Biochemist: How does a small helical binder grip a surface where aromatic rings and methionines lie among charged side chains? The target is a DUF2750 domain-containing protein from Methylomonas.

Target sequence: MSDEDLLEYFMYRIVEMDEVWGLKESRQWILRVVDGHETLPVWPYRRYADEAAVGDWENMIGVAETLDFFMYQVLNKLTAQGVLVEIMPRKAAAGCLISPQRLFNFLEGMRESRDFVLDD

Starting minibinder: MSEALAELKELVDSLLERVGKDYEELKASGDKKQAKRADNAMYALRLAYMLANFKDDDPEVIEYVIAFFKRFPKYSDEFARVIELLREVLSE

The two are predicted to dock like this:
């Protein structure tokens, strides 16, 4: 799977299902370092977060947030902190790294064009 | 890649091209309502392939794909085939 596949699946699913999964320890989002960058790992679906919760993460708790909270609280905080988003890290493979500002812009554009659920 | 997944990708890519042309024509003619429905169908085509590729068998997401396809009935037979292939992949 390519980074584009991971990013597209993540964005499509969280916009459709209104949930973003992360891992927490003691009520704090876990962060890790990838290639010298502090990152927040995220998943679009509980199953992927649970499957990634191995090794150093095996005692972490999967927690979902709404898309609005993710976009307007989490991504803004990460932007201010200089922390990257890591899309869908897996047991044996790193996730797609993206800046929170770029991810916010992609999601905001997608939501504006996808207000079709209300049009029905 | 399984045979069903490969066939699904080929069908989705073909439909994206065809619906994409319809979208551009509808947009150019000022038919904003039908252009939006064509755009929604392209969104659903991409989502259907991603569900298959990631083995995401959540029936709620699949129902959203079906609902989007129904709003643009020009290709209803081909869209039904997309759903058949998606379900085949998910059953593997």
């Amino acid at each position: 799977m390519s980074d584009e596949d991971l990013l597209e699946y993540f964005m499509y699913r969280i916009v459709e299902m209104d949930e973003v999964w992360g891992l927490k320890e003691s009520r704090q989002w876990i962060l890790r370092v990838v290639d010298g960058h502090e990152t927040l790992p995220v998943w679009p679906y509980r199953r992927y977060a649970d499957e990634a919760a191995v090794g150093d993460w095996e005692n972490m708790i999967g927690v979902a947030e709404t898309l609005d909270f993710f976009m307007y609280q989490v991504l803004n905080k990460l932007t201010a902190q200089g922390v990257l988003v890591e899309i869908m890290p897996r047991k044996a493979a790193a996730g797609c790294l993206i800046s929170p500002q770029r991810l916010f812009n992609f999601l905001e554009g997608m939501r504006e064009s996808r207000d079709f659920v209300l049009d029905d | 890649m399984s045979e069903a997944l490969a066939e699904l990708k080929e069908l989705v890519d073909s439909l994206l091209e065809r619906v994409g042309k319809d979208y551009e024509e509808l947009k150019a003619s000022g038919d904003k309502k039908q252009a939006k429905r064509a755009d929604n169908a392209m969104y659903a085509l991409r989502l259907a392939y991603m569900l298959a590729n990631f083995k995401d068998d959540d029936p709620e997401v699949i129902e959203y794909v079906i609902a989007f396809f129904k709003r643009f009935p020009k290709y209803s037979d081909e869209f039904a085939r997309v759903i058949e292939l998606l379900r085949e992949v998910l059953s593997e």

Structural biologist: It has to cover the nonpolar patches while finding partners for any charges it shields from water. The structures and outcomes here are all computed predictions, with nothing measured. Each variant mutates the incumbent, the best binder so far.

Biochemist: What happens with arginine in place of Tyr64, on helix 3?

Structural biologist: The modelled interaction gets much stronger. Tyrosine rests against the target's Glu16 and Met17. Arginine keeps both contacts and adds a salt bridge to Glu16 and a hydrogen bond to its backbone. A long stem with a positive tip seems well suited to a methionine beside an acid. This variant becomes the incumbent.

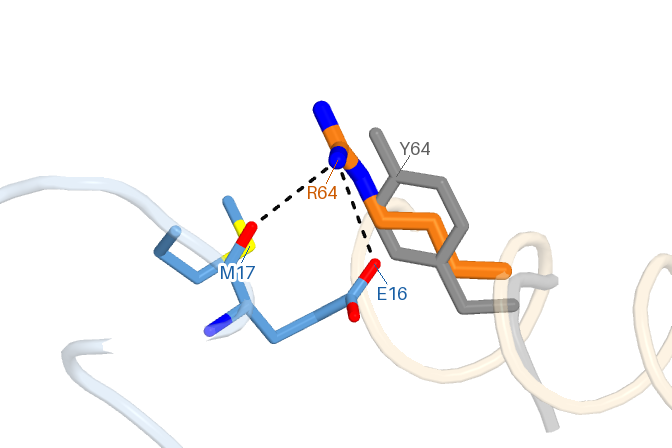
Arginine (orange) in place of Tyr64 (gray), with the target's Glu16 and Met17 in blue. Only one of the repeated predictions is pictured each time, with dashes for its possible hydrogen bonds; the text counts only contacts that most of the models share.

Biochemist: And leucine in place of Phe54, on helix 2?

Structural biologist: That is predicted to impair binding severely, so phenylalanine stays. Its ring nestles among the target's Met1, Asp5, Leu6, Tyr9 and Met88, of which leucine reaches only Met1 and Tyr9. The backbone hydrogen bond also moves from target Tyr48 to Arg47. Leucine is hydrophobic too, but probably too small to fill this space.

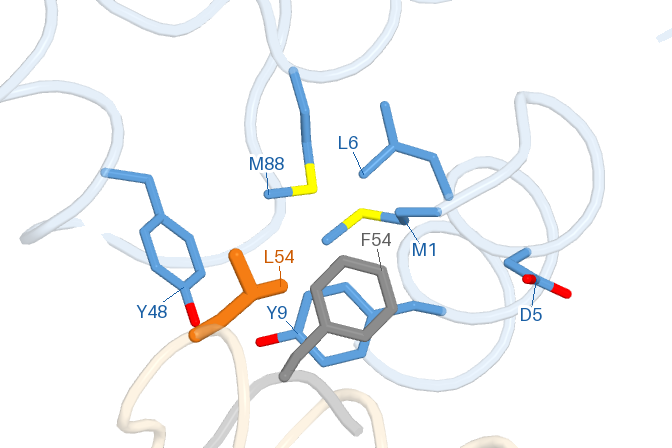
Leucine in place of Phe54, with target Met1, Asp5, Leu6, Tyr9, Tyr48 and Met88.

Biochemist: What about serine in place of Asp39, earlier in that helix?

Structural biologist: Predicted binding is about the same, and the incumbent stands. Aspartate only grazes the target's Ser113 and serine has no lasting partner, so there seems little to lose.

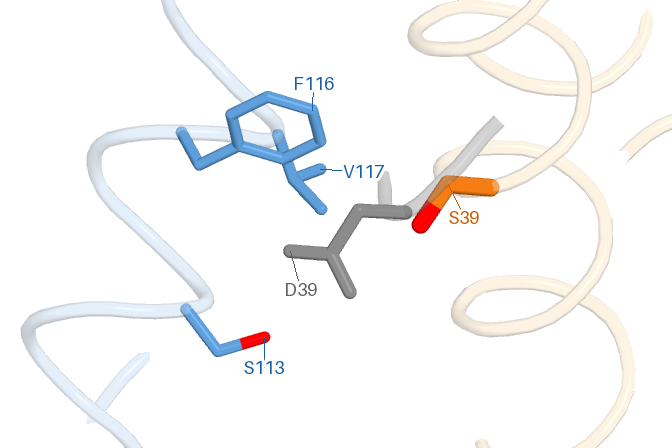
Serine in place of Asp39, with target Ser113, Phe116 and Val117.

Biochemist: Suppose histidine in place of Lys36 comes with methionine in place of Phe54.

Structural biologist: The modelled interaction gets weaker, and neither is kept. On helix 2, Lys36 touches target Asp115 and hydrogen-bonds to the backbone of Glu112; histidine lies against Asp119 instead. Methionine retains much of the ring's neighbourhood but misses target Asp5 and Leu6. A flexible chain may replace a flat ring poorly, though either mutation could be responsible.

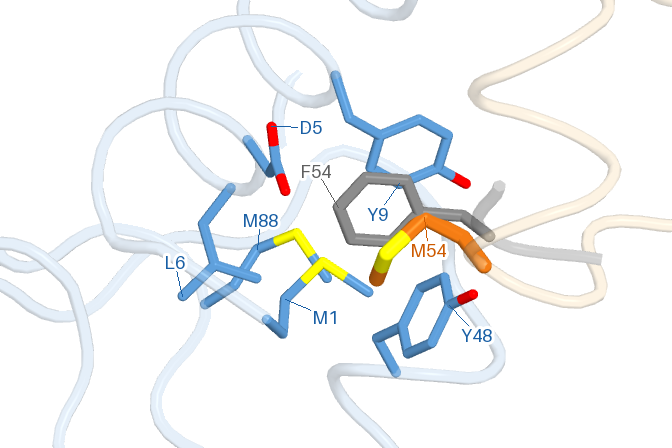
Methionine in place of Phe54, with target Met1, Asp5, Leu6, Tyr9, Tyr48 and Met88.

Biochemist: How about leucine in place of Asn53 and lysine in place of Phe68?

Structural biologist: The pair is predicted to improve binding, and both join the incumbent. On helix 2, leucine settles against target Asp5, which asparagine only brushes. On helix 3, lysine trades the ring's contacts with target Arg114 and Phe116 for a salt bridge to Glu16. The binder's Arg46 also gains a salt bridge to target Glu8. Closer packing and charge pairing may both help, but their shares are unknown.

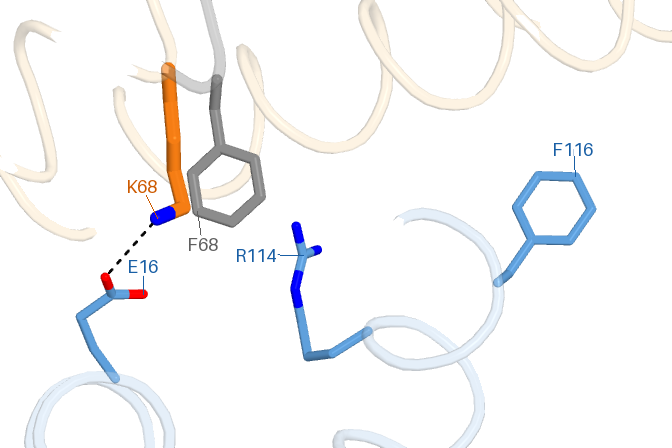
Lysine in place of Phe68, with target Glu16, Arg114 and Phe116.

Biochemist: Take tyrosine in place of Asp39, lysine in place of Leu53 and methionine in place of Asp56.

Structural biologist: The modelled interaction gets far weaker, so all three are dropped. In the incumbent, Asp39 now pairs with target Arg114, and Leu53 meets target Asp5. Asp56, in the loop between helices 2 and 3, forms a salt bridge with target Arg13, hydrogen-bonds to Tyr9 and touches Tyr45. The variant cannot be placed reliably on the target, so its contacts are unknown. Losing the loop's acid is one plausible cause.

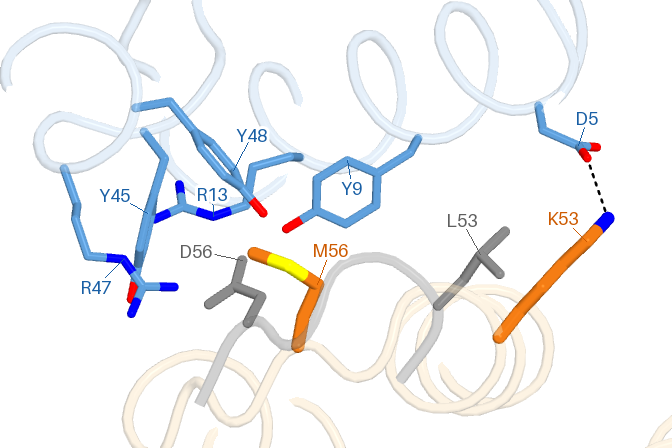
Methionine in place of Asp56 and lysine in place of Leu53, with target Asp5, Tyr9, Arg13 and Tyr45.

Biochemist: What does arginine in place of Asp56 do alone?

Structural biologist: It is predicted to impair binding greatly, and aspartate stays. Again no dependable bound arrangement emerges, this time from a single mutation. Reversing the charge presumably turns attraction to target Arg13 into repulsion and disrupts the hydrogen bond to Tyr9.

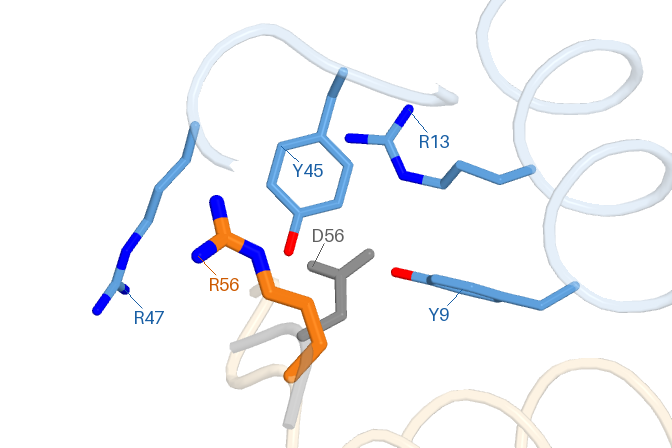
Arginine in place of Asp56, with target Tyr9, Arg13, Tyr45 and Arg47.

Biochemist: And serine in place of Asp39 on this incumbent?

Structural biologist: Predicted binding hardly moves, so the mutation is left out. Serine gives up the salt bridge to target Arg114 and finds nothing else. That bridge apparently adds little, as is common when water competes for both charges.

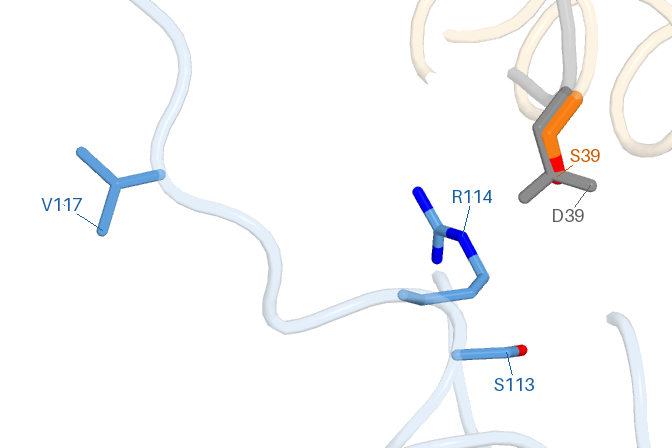
Serine in place of Asp39, with target Ser113, Arg114 and Val117.

Biochemist: What of asparagine in place of Lys33, on helix 2?

Structural biologist: The modelled interaction is essentially unchanged. Neither side chain holds a persistent contact with the target in this comparison, and lysine remains.

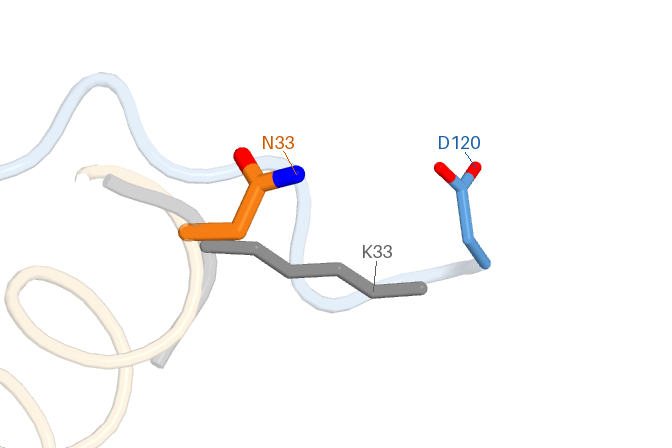
Asparagine in place of Lys33, with target Asp120.

Biochemist: Consider serine in place of Asp39, phenylalanine in place of Tyr43 and tyrosine in place of Met50, all on helix 2.

Structural biologist: Together they are predicted to improve binding, giving a new incumbent. Phenylalanine loses tyrosine's hydrogen bonds to the target backbone at Tyr12 and Glu16, but still lies against those residues, Met110 and Arg114, and adds Val15. The binder's Tyr50 keeps methionine's contacts with target Glu8 and Tyr9 and extends to Asp5. Serine again forfeits the bridge to Arg114. Since serine alone is neutral, the gain probably involves one or both aromatic mutations, perhaps through broader packing.

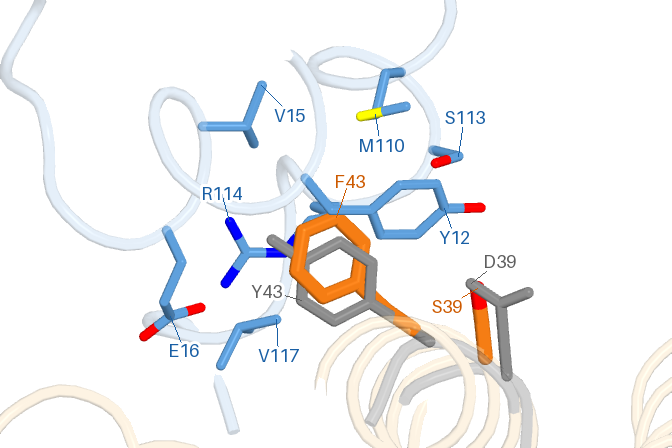
Phenylalanine in place of Tyr43 and serine in place of Asp39, with target Tyr12, Val15, Glu16, Met110, Ser113 and Arg114.

Biochemist: What follows from leucine in place of Asn40 and leucine in place of Glu60?

Structural biologist: No real change in binding is predicted, and neither is adopted. On helix 2, Leu40 leans on target Arg114, which asparagine only skims. On helix 3, Leu60 nearly loses glutamate's contact with target Met17. The effects may cancel, or both may be small.

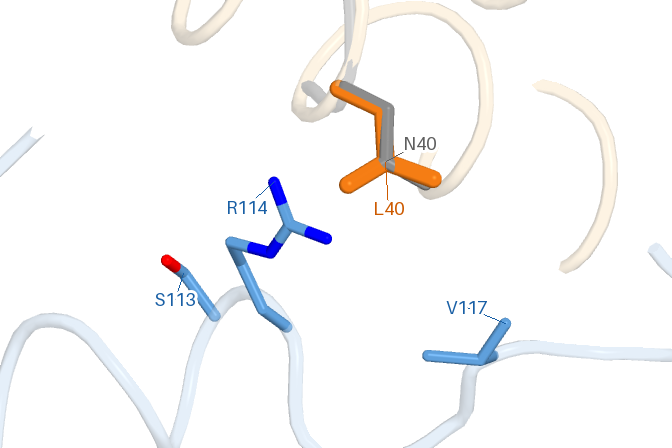
Leucine in place of Asn40, with target Ser113, Arg114 and Val117.

Biochemist: And phenylalanine in place of Tyr50 with methionine in place of Arg71?

Structural biologist: The modelled interaction holds about level, leaving the incumbent as it is. Phenylalanine stays against target Glu8 and Tyr9 but loses Asp5, while methionine on helix 3 gives up the salt bridge to target Asp120. Neither the hydroxyl nor that bridge looks essential.

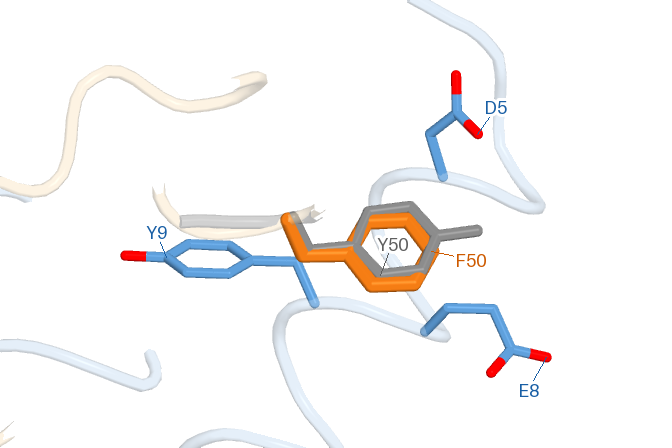
Phenylalanine in place of Tyr50, with target Asp5, Glu8 and Tyr9.

Biochemist: How about tryptophan in place of Phe54, tryptophan in place of Asp56 and leucine in place of Val61?

Structural biologist: That variant is predicted to impair binding sharply and is set aside. The binder shifts on the target. Its Trp54 leaves phenylalanine's largely nonpolar niche for the target's acidic Glu4, Asp5 and Glu8. Its Trp56 hydrogen-bonds to target Asp5 and touches Glu8, Tyr9 and Tyr12, with no bridge to Arg13. On helix 3, Leu61 reaches target Arg13 and Glu16 as well as valine's partner, Met17. The bulky rings may not fit the original arrangement, though no single mutation can be blamed.

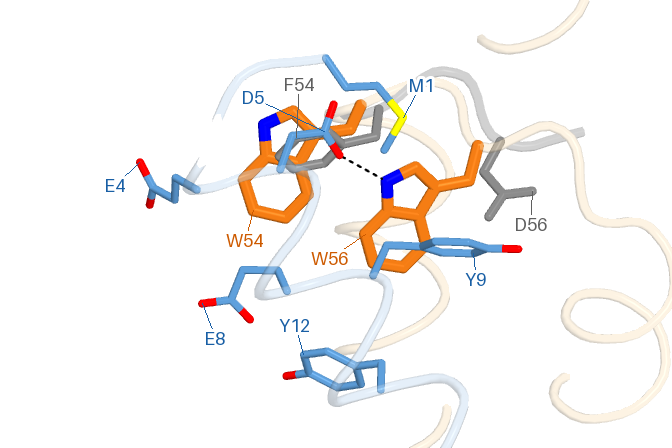
Tryptophans in place of Phe54 and Asp56, with the old binder laid onto the new pose beside target Met1, Glu4, Asp5, Glu8, Tyr9 and Tyr12.

Biochemist: What about arginine in place of Lys55 and glutamate in place of Ala67?

Structural biologist: Expected binding is much the same, so neither carries forward. The loop's Lys55 makes a backbone hydrogen bond with target Arg47, whereas arginine makes only glancing contact. Position 67, on helix 3, engages the target in neither form.

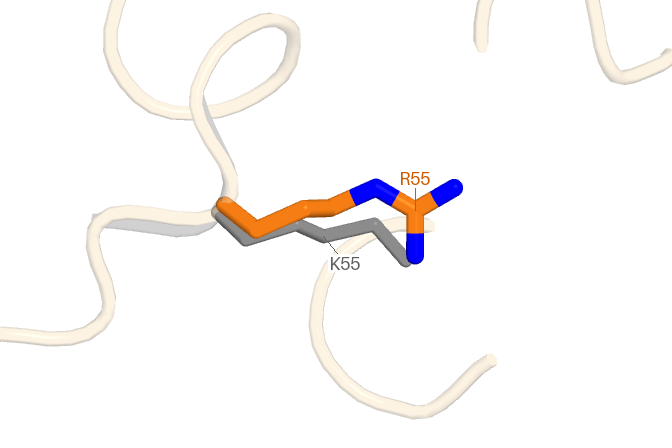
Arginine in place of Lys55, with no target residue near enough to be drawn.

Biochemist: And glycine in place of Arg64?

Structural biologist: Predicted binding scarcely changes, and arginine stays. Glycine loses the salt bridge and hydrogen bond to target Glu16, along with the Met17 contact, while the binder's Asn40 gains a hydrogen bond to target Arg114. The contacts don't readily explain such tolerance after arginine's large earlier gain. Perhaps the binder's Lys68 now satisfies Glu16, or perhaps part of that gain comes from removing tyrosine.

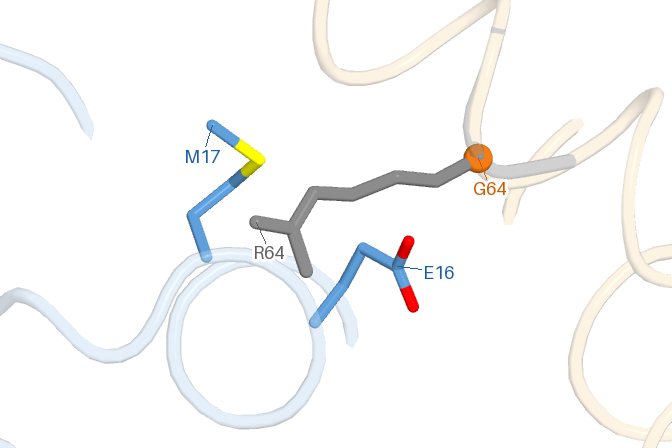
Glycine in place of Arg64, with target Glu16 and Met17.

Biochemist: Take glutamate in place of Ala28, glutamate in place of Asn40 and arginine in place of Lys68.

Structural biologist: The modelled interaction is about as strong as before, and the incumbent is retained. Position 28, on helix 1, has no stable target contact either way, and Glu40, like asparagine, merely brushes target Arg114. Arginine reproduces lysine's bridge to target Glu16 and its closeness to the positive Arg114, so either base seems to serve.

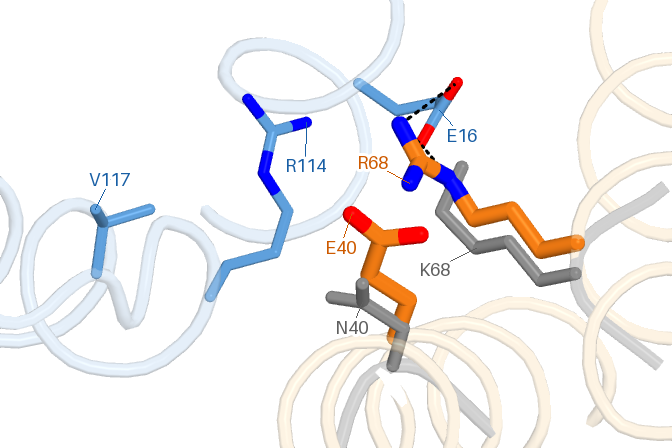
Arginine in place of Lys68 and glutamate in place of Asn40, with target Glu16, Arg114 and Val117.

Biochemist: What happens with phenylalanine in place of Ser39, serine in place of Phe43 and lysine in place of Asp56?

Structural biologist: The modelled interaction gets much weaker, and none is kept. Phe39 rests on target Ser113, but Ser43 retains only target Tyr12 from the ring's broad patch. Lys56 touches target Tyr45 while losing Tyr9 and Arg13, and neighbouring binder residues lose bonds to target Arg47 and Tyr48. This fits the other replacements of Asp56, although lost packing at position 43 may contribute too.

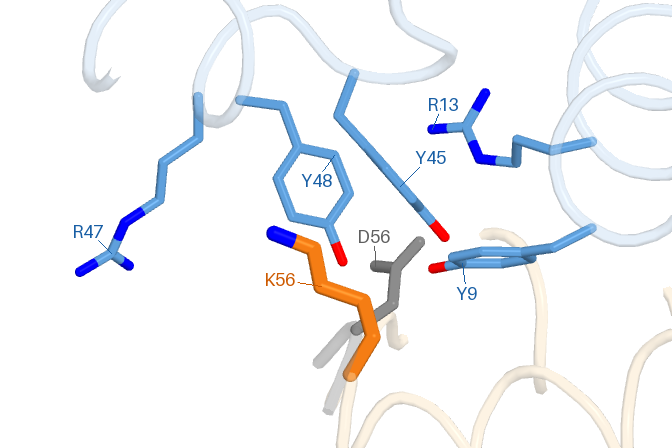
Lysine in place of Asp56, with target Tyr9, Arg13, Tyr45, Arg47 and Tyr48.

Biochemist: Which design comes out best overall?

Structural biologist: The incumbent carrying Ser39, Phe43, Tyr50, Leu53, Arg64 and Lys68, which is predicted to bind far better than the start.

Its sequence: MSEALAELKELVDSLLERVGKDYEELKASGDKKQAKRASNAMFALRLAYYLALFKDDDPEVIERVIAKFKRFPKYSDEFARVIELLREVLSE

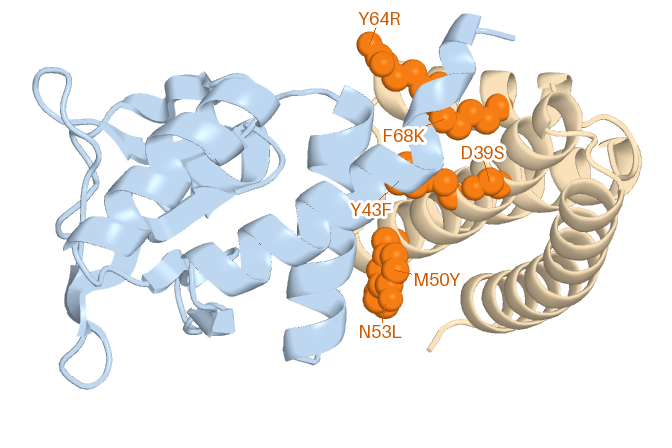
The final complex, with the target pale blue, the binder pale orange and side chains that differ from the start as orange spheres.

Biochemist: So what does this target want from a binder?

Structural biologist: The predictions most clearly favor phenylalanine at binder position 54, among target Met1, Leu6, Tyr9 and Met88, and aspartate at 56, facing target Tyr9 and Arg13. With less certainty, they favor aromatic rings at binder positions 43 and 50, along the target helix bearing Tyr9 and Tyr12, and leucine at 53. They also favor positive charge near target Glu16, supplied from binder positions 64 and 68, though Arg64 looks dispensable in the final design.

They disfavor shrinking the binder's Phe54 to leucine or reversing the charge of its Asp56. Methionine or tryptophan at either position, and serine at 43, also look worth avoiding, though they appear only in combinations. Salt bridges from binder positions 39 and 71 seem optional.